Reading the interface of a minibinder against a DUF465 protein

The starting design is a helical minibinder of 93 residues, modelled against a DUF465 domain-containing protein from Candidatus Contendobacter odensis.

Target sequence: MEMTEIENYKRQLGELRIEHRDLDQVIVRLSEDPLVDELQLKRLKKRKLMLKDMIAHLENKLIPDLNA

Starting binder: SRRSPEEQRRALFRALYELLDRAERSPEPNRRALIRVVRILLKSAEGRPAEIERIIDRARRTAGPARDIARTIARGLRDLDPEAAARIERLLQ

Predicted starting complex, target first:
């Protein structure tokens, strides 16, 4: 794996982690209010799971980085 | 007629969900920015849901990219919550 490719994956991973954190904070805040629209909240939780899957996928691309 | 506190909060949440829906339809960088803006607005709306709902309402009618929506929100916030406005403006740099 080329160093430029590794740098691109690390940048993408950082961006997805930030997005996941921000979305989680939105979900937590909305969940605290009994007036929340439960259907919309479920859509946001589904998106959060999708981000988690994308993060795991990129992490797997970086894990086999053994000391060469 | 005047809306009850519960009606004001429902209107606020509806407006915030519409911003998130707009983010979902946007390219990746714009989506990230709008989700961050929603997080900031949720905090800014504590105790002032009607004011924040009105700011979002104006920004919702802005055609164009998430940057223009976020800029409109920051302008509306400038006098109401200058720290929140500044945080949004930093996202646009």
């Amino acid at each position: 794996m080329e160093m430029t490719e590794i740098e691109n994956y690390k940048r993408q991973l950082g961006e997805l982690r930030i997005e996941h954190r921000d979305l989680d904070q939105v979900i937590v805040r909305l969940s605290e209010d009994p007036l929340v629209d439960e259907l919309q909240l479920k859509r946001l939780k589904k998106r959060k799971l999708m981000l988690k899957d994308m993060i795991a996928h990129l992490e797997n691309k970086l894990i086999p980085d053994l000391n060469a | 007629s005047r809306r009850s506190p519960e009606e004001q909060r429902r209107a606020l949440f509806r407006a915030l969900y519409e911003l998130l829906d707009r983010a979902e339809r946007s390219p990746e960088p714009n989506r990230r920015a709008l989700i961050r803006v929603v997080r900031i607005l949720l905090k800014s709306a504590e105790g002032r849901p009607a004011e924040i709902e009105r700011i979002i309402d104006r920004a919702r009618r802005t055609a164009g990219p998430a940057r223009d929506i976020a800029r409109t929100i920051a302008r509306g916030l400038r006098d109401l919550d200058p720290e929140a406005a500044a945080r949004i403006e930093r996202l646009l740099q």

Two binder helices form most of the interface. On helix 1, F13 and Y17 lie against target L30 and the nearby loop, while L20 meets target L44. On helix 2, I35, V38 and L42 cover target L23, V26 and L30, and arginines 31, 32, 36 and 39 pair with the target's acidic E15, E19 and D22.

Every structure and outcome here is computed, with nothing measured in a laboratory. Each candidate adds mutations to the reference, the best binder so far, and is compared with it.

Q: Binder Y17 rests against target L30, D37 and Q40. Can you tell me whether Y17M improves or worsens predicted binding?

A: It worsens it greatly. The candidate has no reliable modelled placement on the target, so there are no new contacts to inspect. Flexible methionine may fill this space less well than tyrosine does.

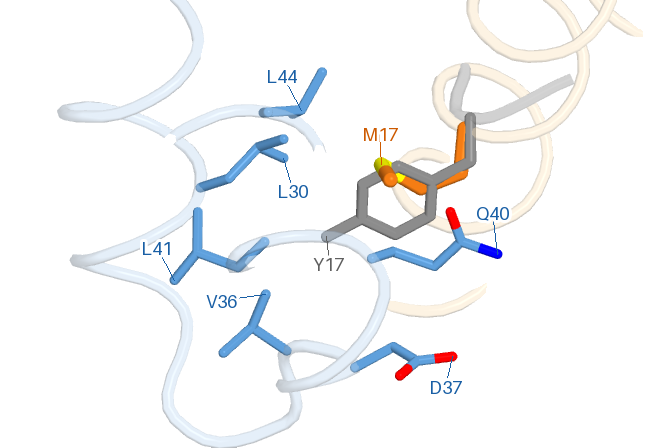
Y17M near target L30, D37 and Q40, with the old side chain gray, the new one orange and target residues blue. Each close-up shows one of several predicted models, with close polar atoms joined by dashes; some don't hold up in repeat predictions, and the text doesn't count them.

Q: Besides Y17 on target L30, D37 and Q40, the binder has L42 on target V26 and L30. What is the expected binding outcome of Y17Q + L42E?

A: Probably much diminished binding, with no dependable arrangement of the two chains. Both mutations put polar groups against hydrophobic surface, where shedding water is costly, and either could be responsible.

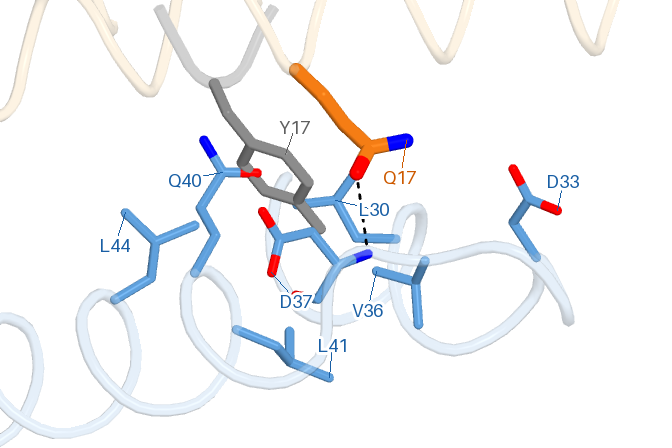
Y17Q beside target L30, D37 and Q40.

Q: Binder Y17 contacts target L30, D37 and Q40, and binder I35 sits against target E19, D22 and L23. How would binding shift with Y17F + I35R?

A: It would likely weaken sharply, and the complex becomes uncertain. Phenylalanine removes only a hydroxyl, whereas arginine brings a long, charged chain to a spot beside target L23. I35R is the likelier culprit, though the pair cannot prove it.

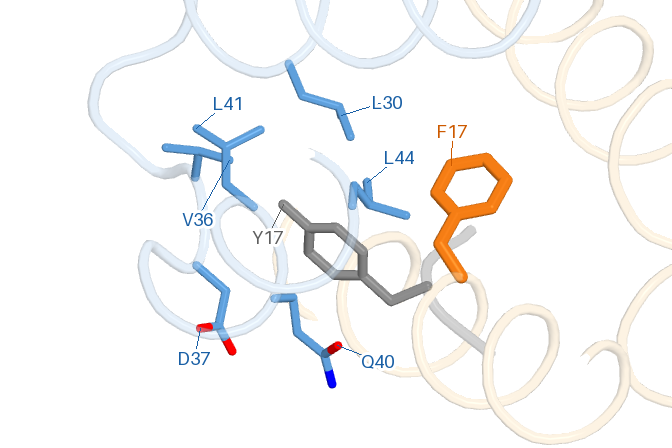
Y17F near target L30, D37 and Q40, overlaid on the reference pose.

Q: Binder R31 forms a salt bridge with target E19 and lies against the like-charged R47. Binder R39 touches target V26, pairs with D22 and hydrogen-bonds to Q25. Is R31I + R39Y a predicted upgrade over the reference?

A: No, it is a large downgrade, and no convincing bound structure emerges. Removing two positive charges opposite an acidic stretch is a plausible cause, but their shares cannot be separated.

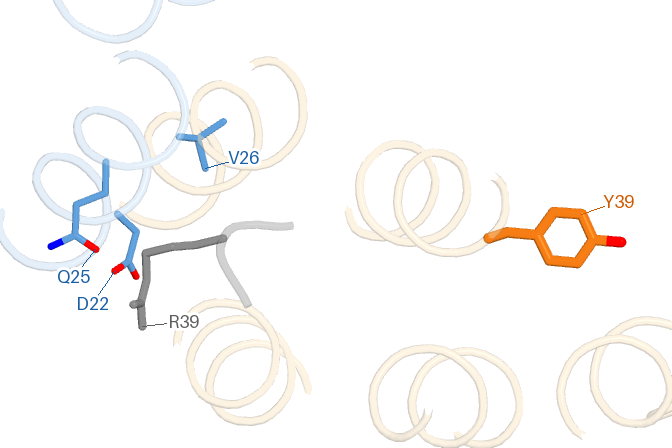
R39Y near target D22, Q25 and V26, overlaid on the reference pose.

Q: Binder R36 makes a salt bridge with target D22, close to target R21. Please excuse the basic question, but what does R36E do to predicted affinity?

A: It reduces it severely, leaving the binder's position unresolved. Glutamate might seem a good partner for target R21, but it would also face D22, and that repulsion probably matters more.

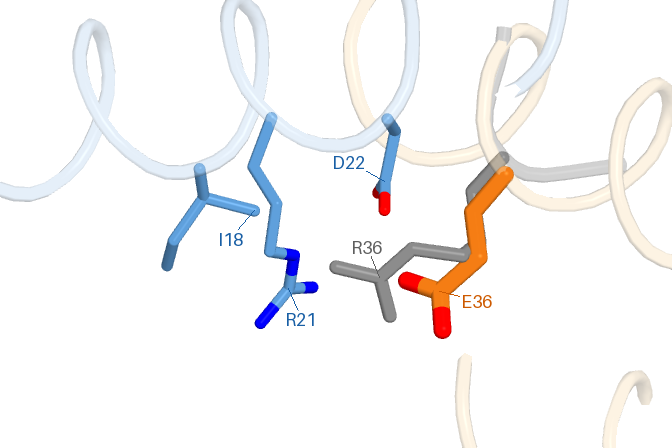
R36E with target I18, R21 and D22.

Q: Binder R39 reaches target D22, Q25 and V26. Does R39Y on its own improve or worsen modelled binding?

A: It worsens it badly, again without a trustworthy complex. This mutation is therefore damaging even without R31I. Tyrosine cannot replace the salt bridge to target D22, and its rigid ring may fit poorly.

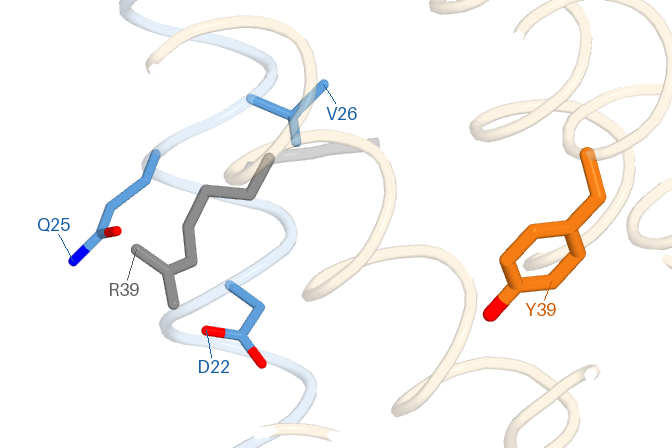
R39Y alone beside target D22, Q25 and V26, laid onto the reference pose.

Q: With binder R39 still engaging target D22, Q25 and V26, what is the expected outcome of R39K?

A: Probably improved binding, and this candidate becomes the reference. Lysine keeps both the salt bridge to target D22 and the hydrogen bond to Q25. Its slimmer tip may suit the site, but the contacts do not explain the gain: in this model, position 39 loses target V26 and binder L42 loses target L30.

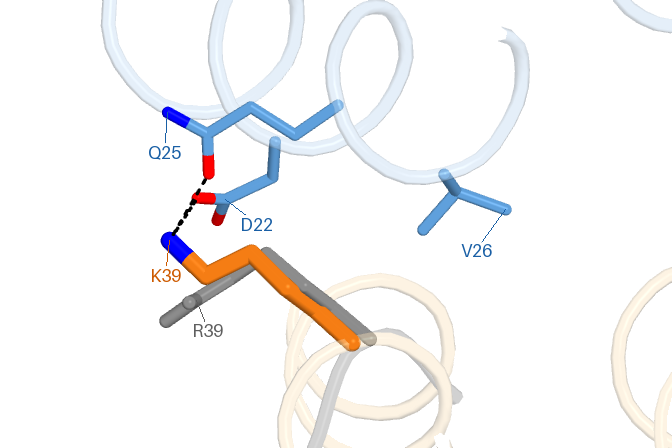
R39K among target D22, Q25 and V26.

Q: Binder R36 leans on target D22 and pairs with its charge. How would binding shift if the binder took on R36F?

A: It would probably stay about the same, so the reference stands. Phenylalanine only grazes target D22. Elsewhere, binder L42 regains target L30, binder R32 loses a salt bridge to target E19, and binder K43 nears the like-charged target R29. Set beside R36E, this suggests that position 36 can spare its positive charge but cannot accept a negative one.

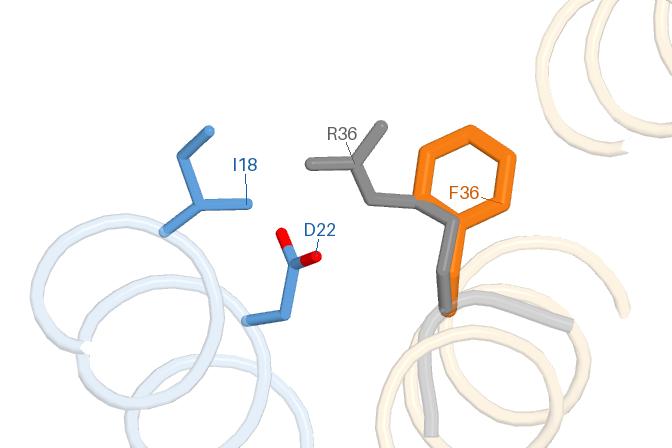
R36F next to target I18 and D22.

Q: Binder R31 pairs with target E19 and touches R47, while I56, on binder helix 3, makes no lasting target contact. Is R31L + I56F an upgrade for predicted binding?

A: No, it is a steep downgrade, with no credible docked structure. Leucine gives up the salt bridge, and a bulkier residue at 56 could disturb the binder's own packing. Either or both may be at fault.

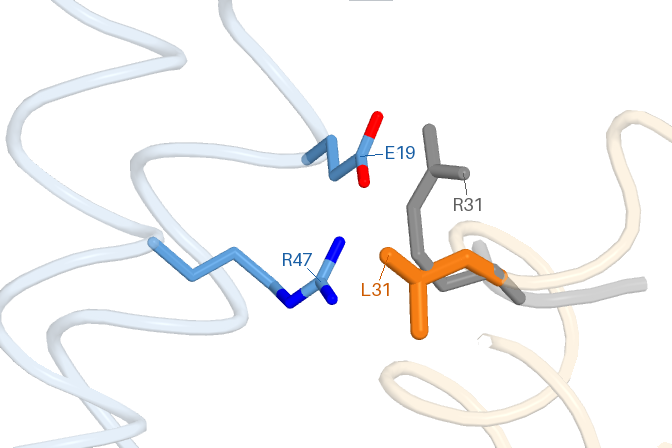
R31L by target E19 and R47.

Q: In the reference, binder R32 lies against target E15 and E19 and forms salt bridges with both. What does R32D do to computed affinity?

A: It lowers it drastically, and the binder finds no clear seat. The likely reason is charge reversal, which turns attraction to two glutamates into repulsion.

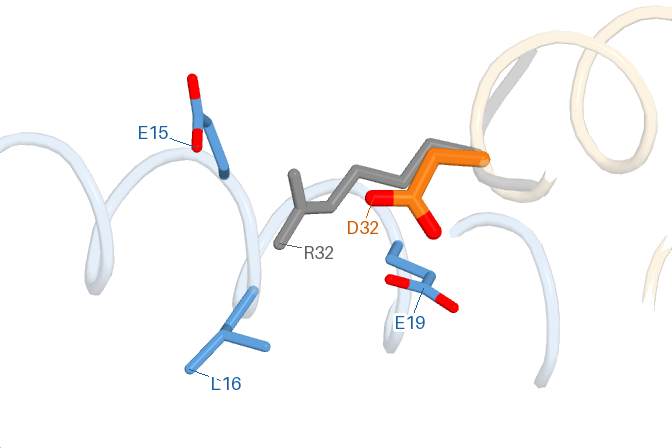
R32D near target E15, L16 and E19, overlaid on the reference pose.

Q: Binder R31 meets target E19 and R47, and binder K39 bonds to target D22 and Q25. Can you tell me whether R31L + K39P helps or hurts predicted binding?

A: It hurts it greatly, and the complex cannot be modelled with confidence. Two salt-bridging residues go at once. Proline also lacks the backbone hydrogen that a helix needs, so it may distort helix 2.

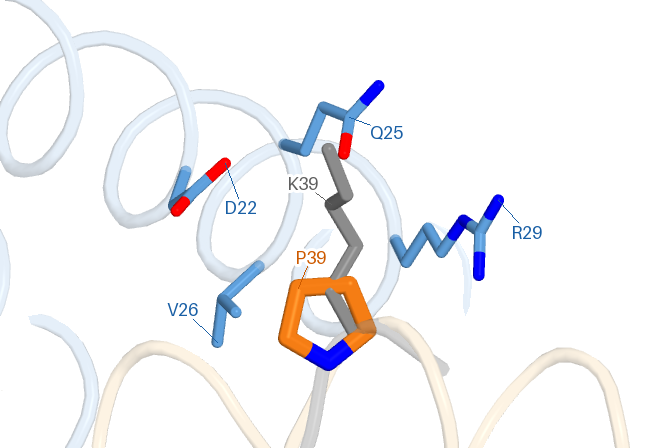
K39P facing target D22, Q25, V26 and R29.

Q: Binder F13 now touches target L30 and D33, and binder Y17 touches target L30, D37 and Q40. What is the expected binding outcome of F13Y + Y17L?

A: Probably improved binding, and both mutations join the reference. Y13 keeps its predecessor's contacts, adds target L35 and V36, and hydrogen-bonds to D33. L17 lies against target Q40 and L44, and binder R9 gains target L35, although binder R32 loses its bridge to target E19. Tyrosine plausibly suits a loop offering both hydrophobic side chains and a carboxylate, but neither mutation can take sole credit.

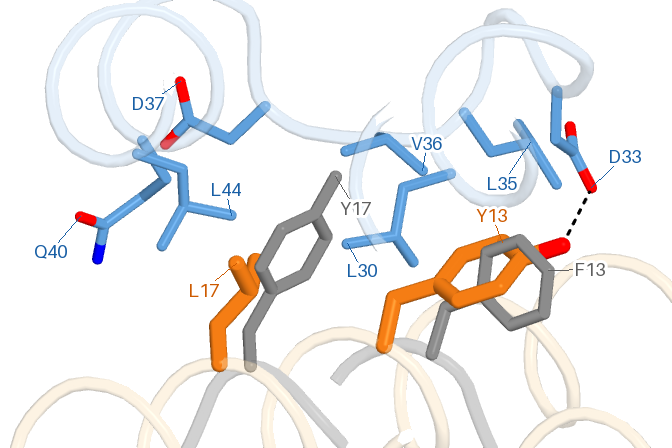
F13Y + Y17L with target L30, D33, L35, V36, Q40 and L44.

Q: Binder Y13 covers target L30, L35 and V36 and hydrogen-bonds to D33, while binder R36 pairs with target D22. How would binding shift with Y13N + R36Y?

A: It would likely weaken a great deal. N13 keeps the hydrogen bond but none of the packing, and Y36 hardly reaches target D22. The binder shifts, and its R9, L17 and K39 lose target L35, L44 and V26, respectively. Since an aromatic residue at 36 was tolerated earlier, suspicion falls mainly on losing the ring at 13.

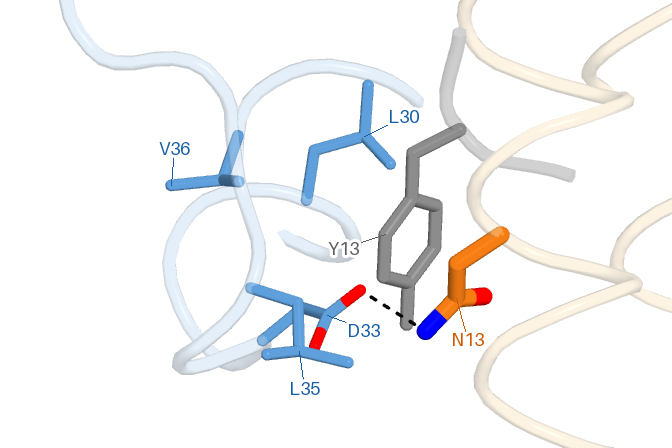
Y13N beside target L30, D33, L35 and V36.

Q: Binder L34 has no persistent target contact. Binder K39 currently touches target V26, pairs with D22 and hydrogen-bonds to Q25. Is L34I + K39L a predicted upgrade?

A: No, it is a major downgrade. L39 touches the same three residues but makes neither polar bond, and I34 stays clear of the target. Binder L17 gains target L30, while binder R9 and Y13 lose target L35. Packing alone seems insufficient at 39, in keeping with R39Y, though L34I may contribute.

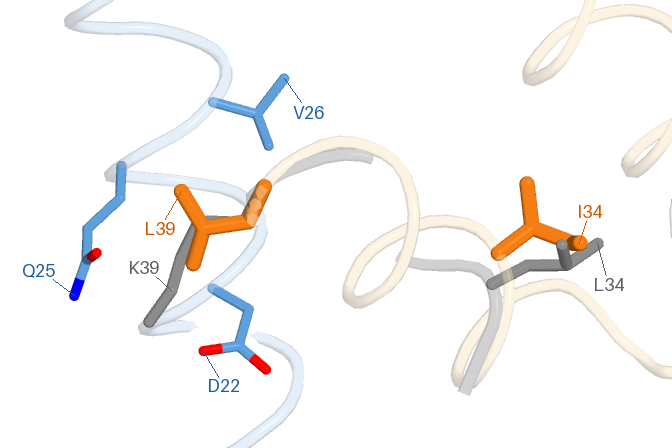
L34I + K39L, with target D22, Q25 and V26 drawn.

Q: E28, in a binder loop, sits near the like-charged target E19, and A45, at the end of binder helix 2, makes no regular target contact. What does E28L + A45P do to predicted affinity?

A: It reduces it. L28 removes the like-charge pairing and touches target E15, and binder E24 gains target R47. However, binder R32 loses its bridge to target E15 and its packing against E19, and binder I35 loses target L23. P45 stays off the target but may strain the helix. The losses seem to outweigh the relief, whichever mutation causes them.

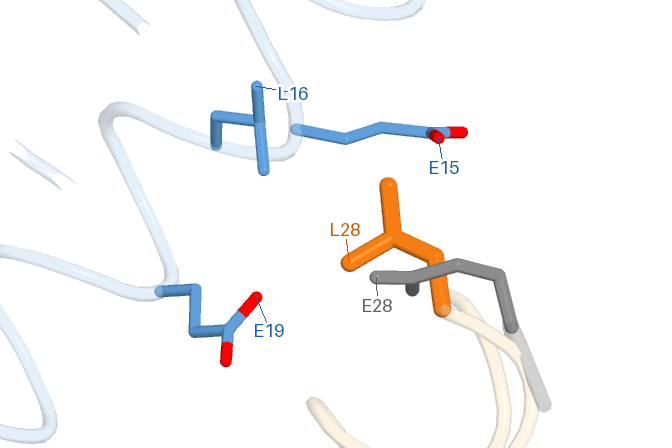
E28L near target E15, L16 and E19.

Q: Binder L17 rests on target Q40 and L44, and binder I35 on target E19, D22 and L23. Does L17F + I35V improve or worsen modelled binding?

A: It improves it, and both mutations carry forward. F17 keeps target Q40 and L44 and adds L30 and V36, while the smaller V35 keeps D22 and L23 but lets go of E19. The ring plausibly spans the hydrophobic patch more fully, although valine's share is unknown. F17 also appeared in the unsuccessful Y17F + I35R, which points further toward I35R as the problem there.

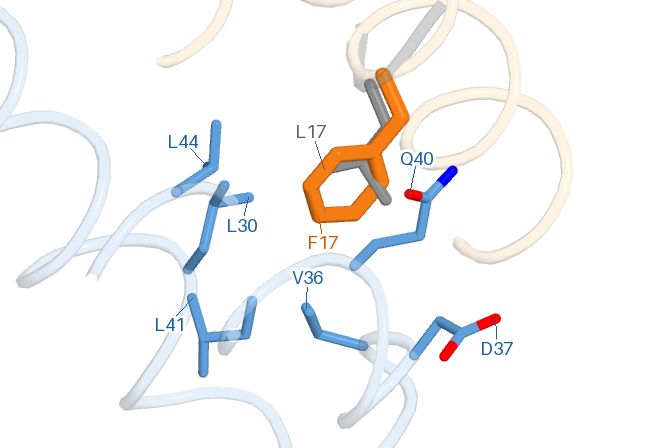
L17F among target L30, V36, Q40 and L44.

Q: Binder F17 spans target L30, V36, Q40 and L44, and binder R31 touches target E19 and R47, forming a salt bridge with E19. What is the expected outcome of F17L + R31L?

A: Probably much diminished binding. L17 still touches four target residues, trading V36 for L41, but L31 retains only target R47. Leucine at 17 served in an earlier reference, so the lost salt bridge is the stronger suspect, though the smaller side chain at 17 may also cost something.

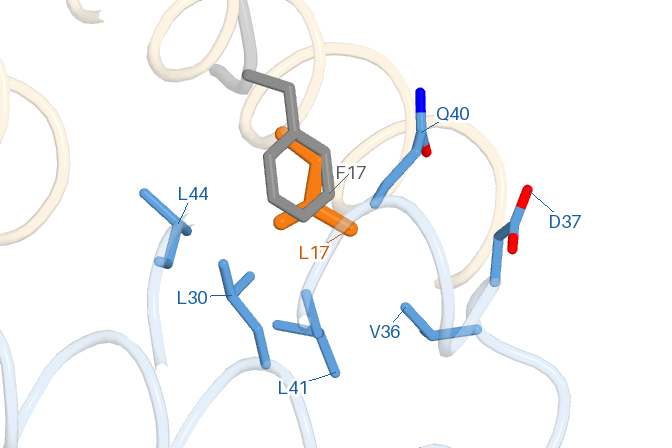
F17L with target L30, V36, Q40, L41 and L44.

The best design overall carries F13Y + Y17F + I35V + R39K. It is predicted to bind far better than the start, with a confidently modelled interface.

Final binder: SRRSPEEQRRALYRALFELLDRAERSPEPNRRALVRVVKILLKSAEGRPAEIERIIDRARRTAGPARDIARTIARGLRDLDPEAAARIERLLQ

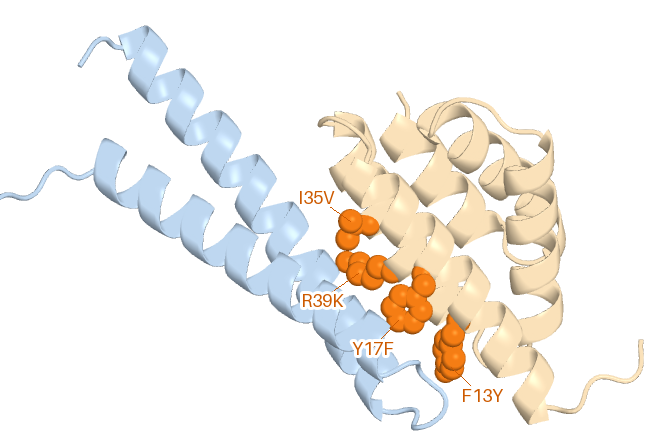
The final complex, with the target pale blue, the binder pale orange and side chains that differ from the start as orange spheres.

The predictions favor a binder that covers the target's hydrophobic patch and complements its acidic stretch. On binder helix 1, they favor tyrosine at 13, packing against target L30 and V36 while bonding to D33, and phenylalanine at 17, reaching from L30 to L44. Leucine can serve at 17 alongside Y13, but methionine fares poorly in the starting design. On helix 2, compact hydrophobic residues at 35, 38 and 42 cover target L23, V26 and L30.

Toward target E15, E19 and D22, the predictions favor positive charge: arginine at binder 32, lysine at 39, and probably arginine at 31, which is never mutated alone. Position 36 is more forgiving and accepts phenylalanine. The clearest things to avoid are acidic residues at 32 or 36 and an uncharged residue at 39. With less certainty, because they come from paired mutations, the results also argue against charge at 35 or 42, a small polar residue at 13, and proline in helix 2.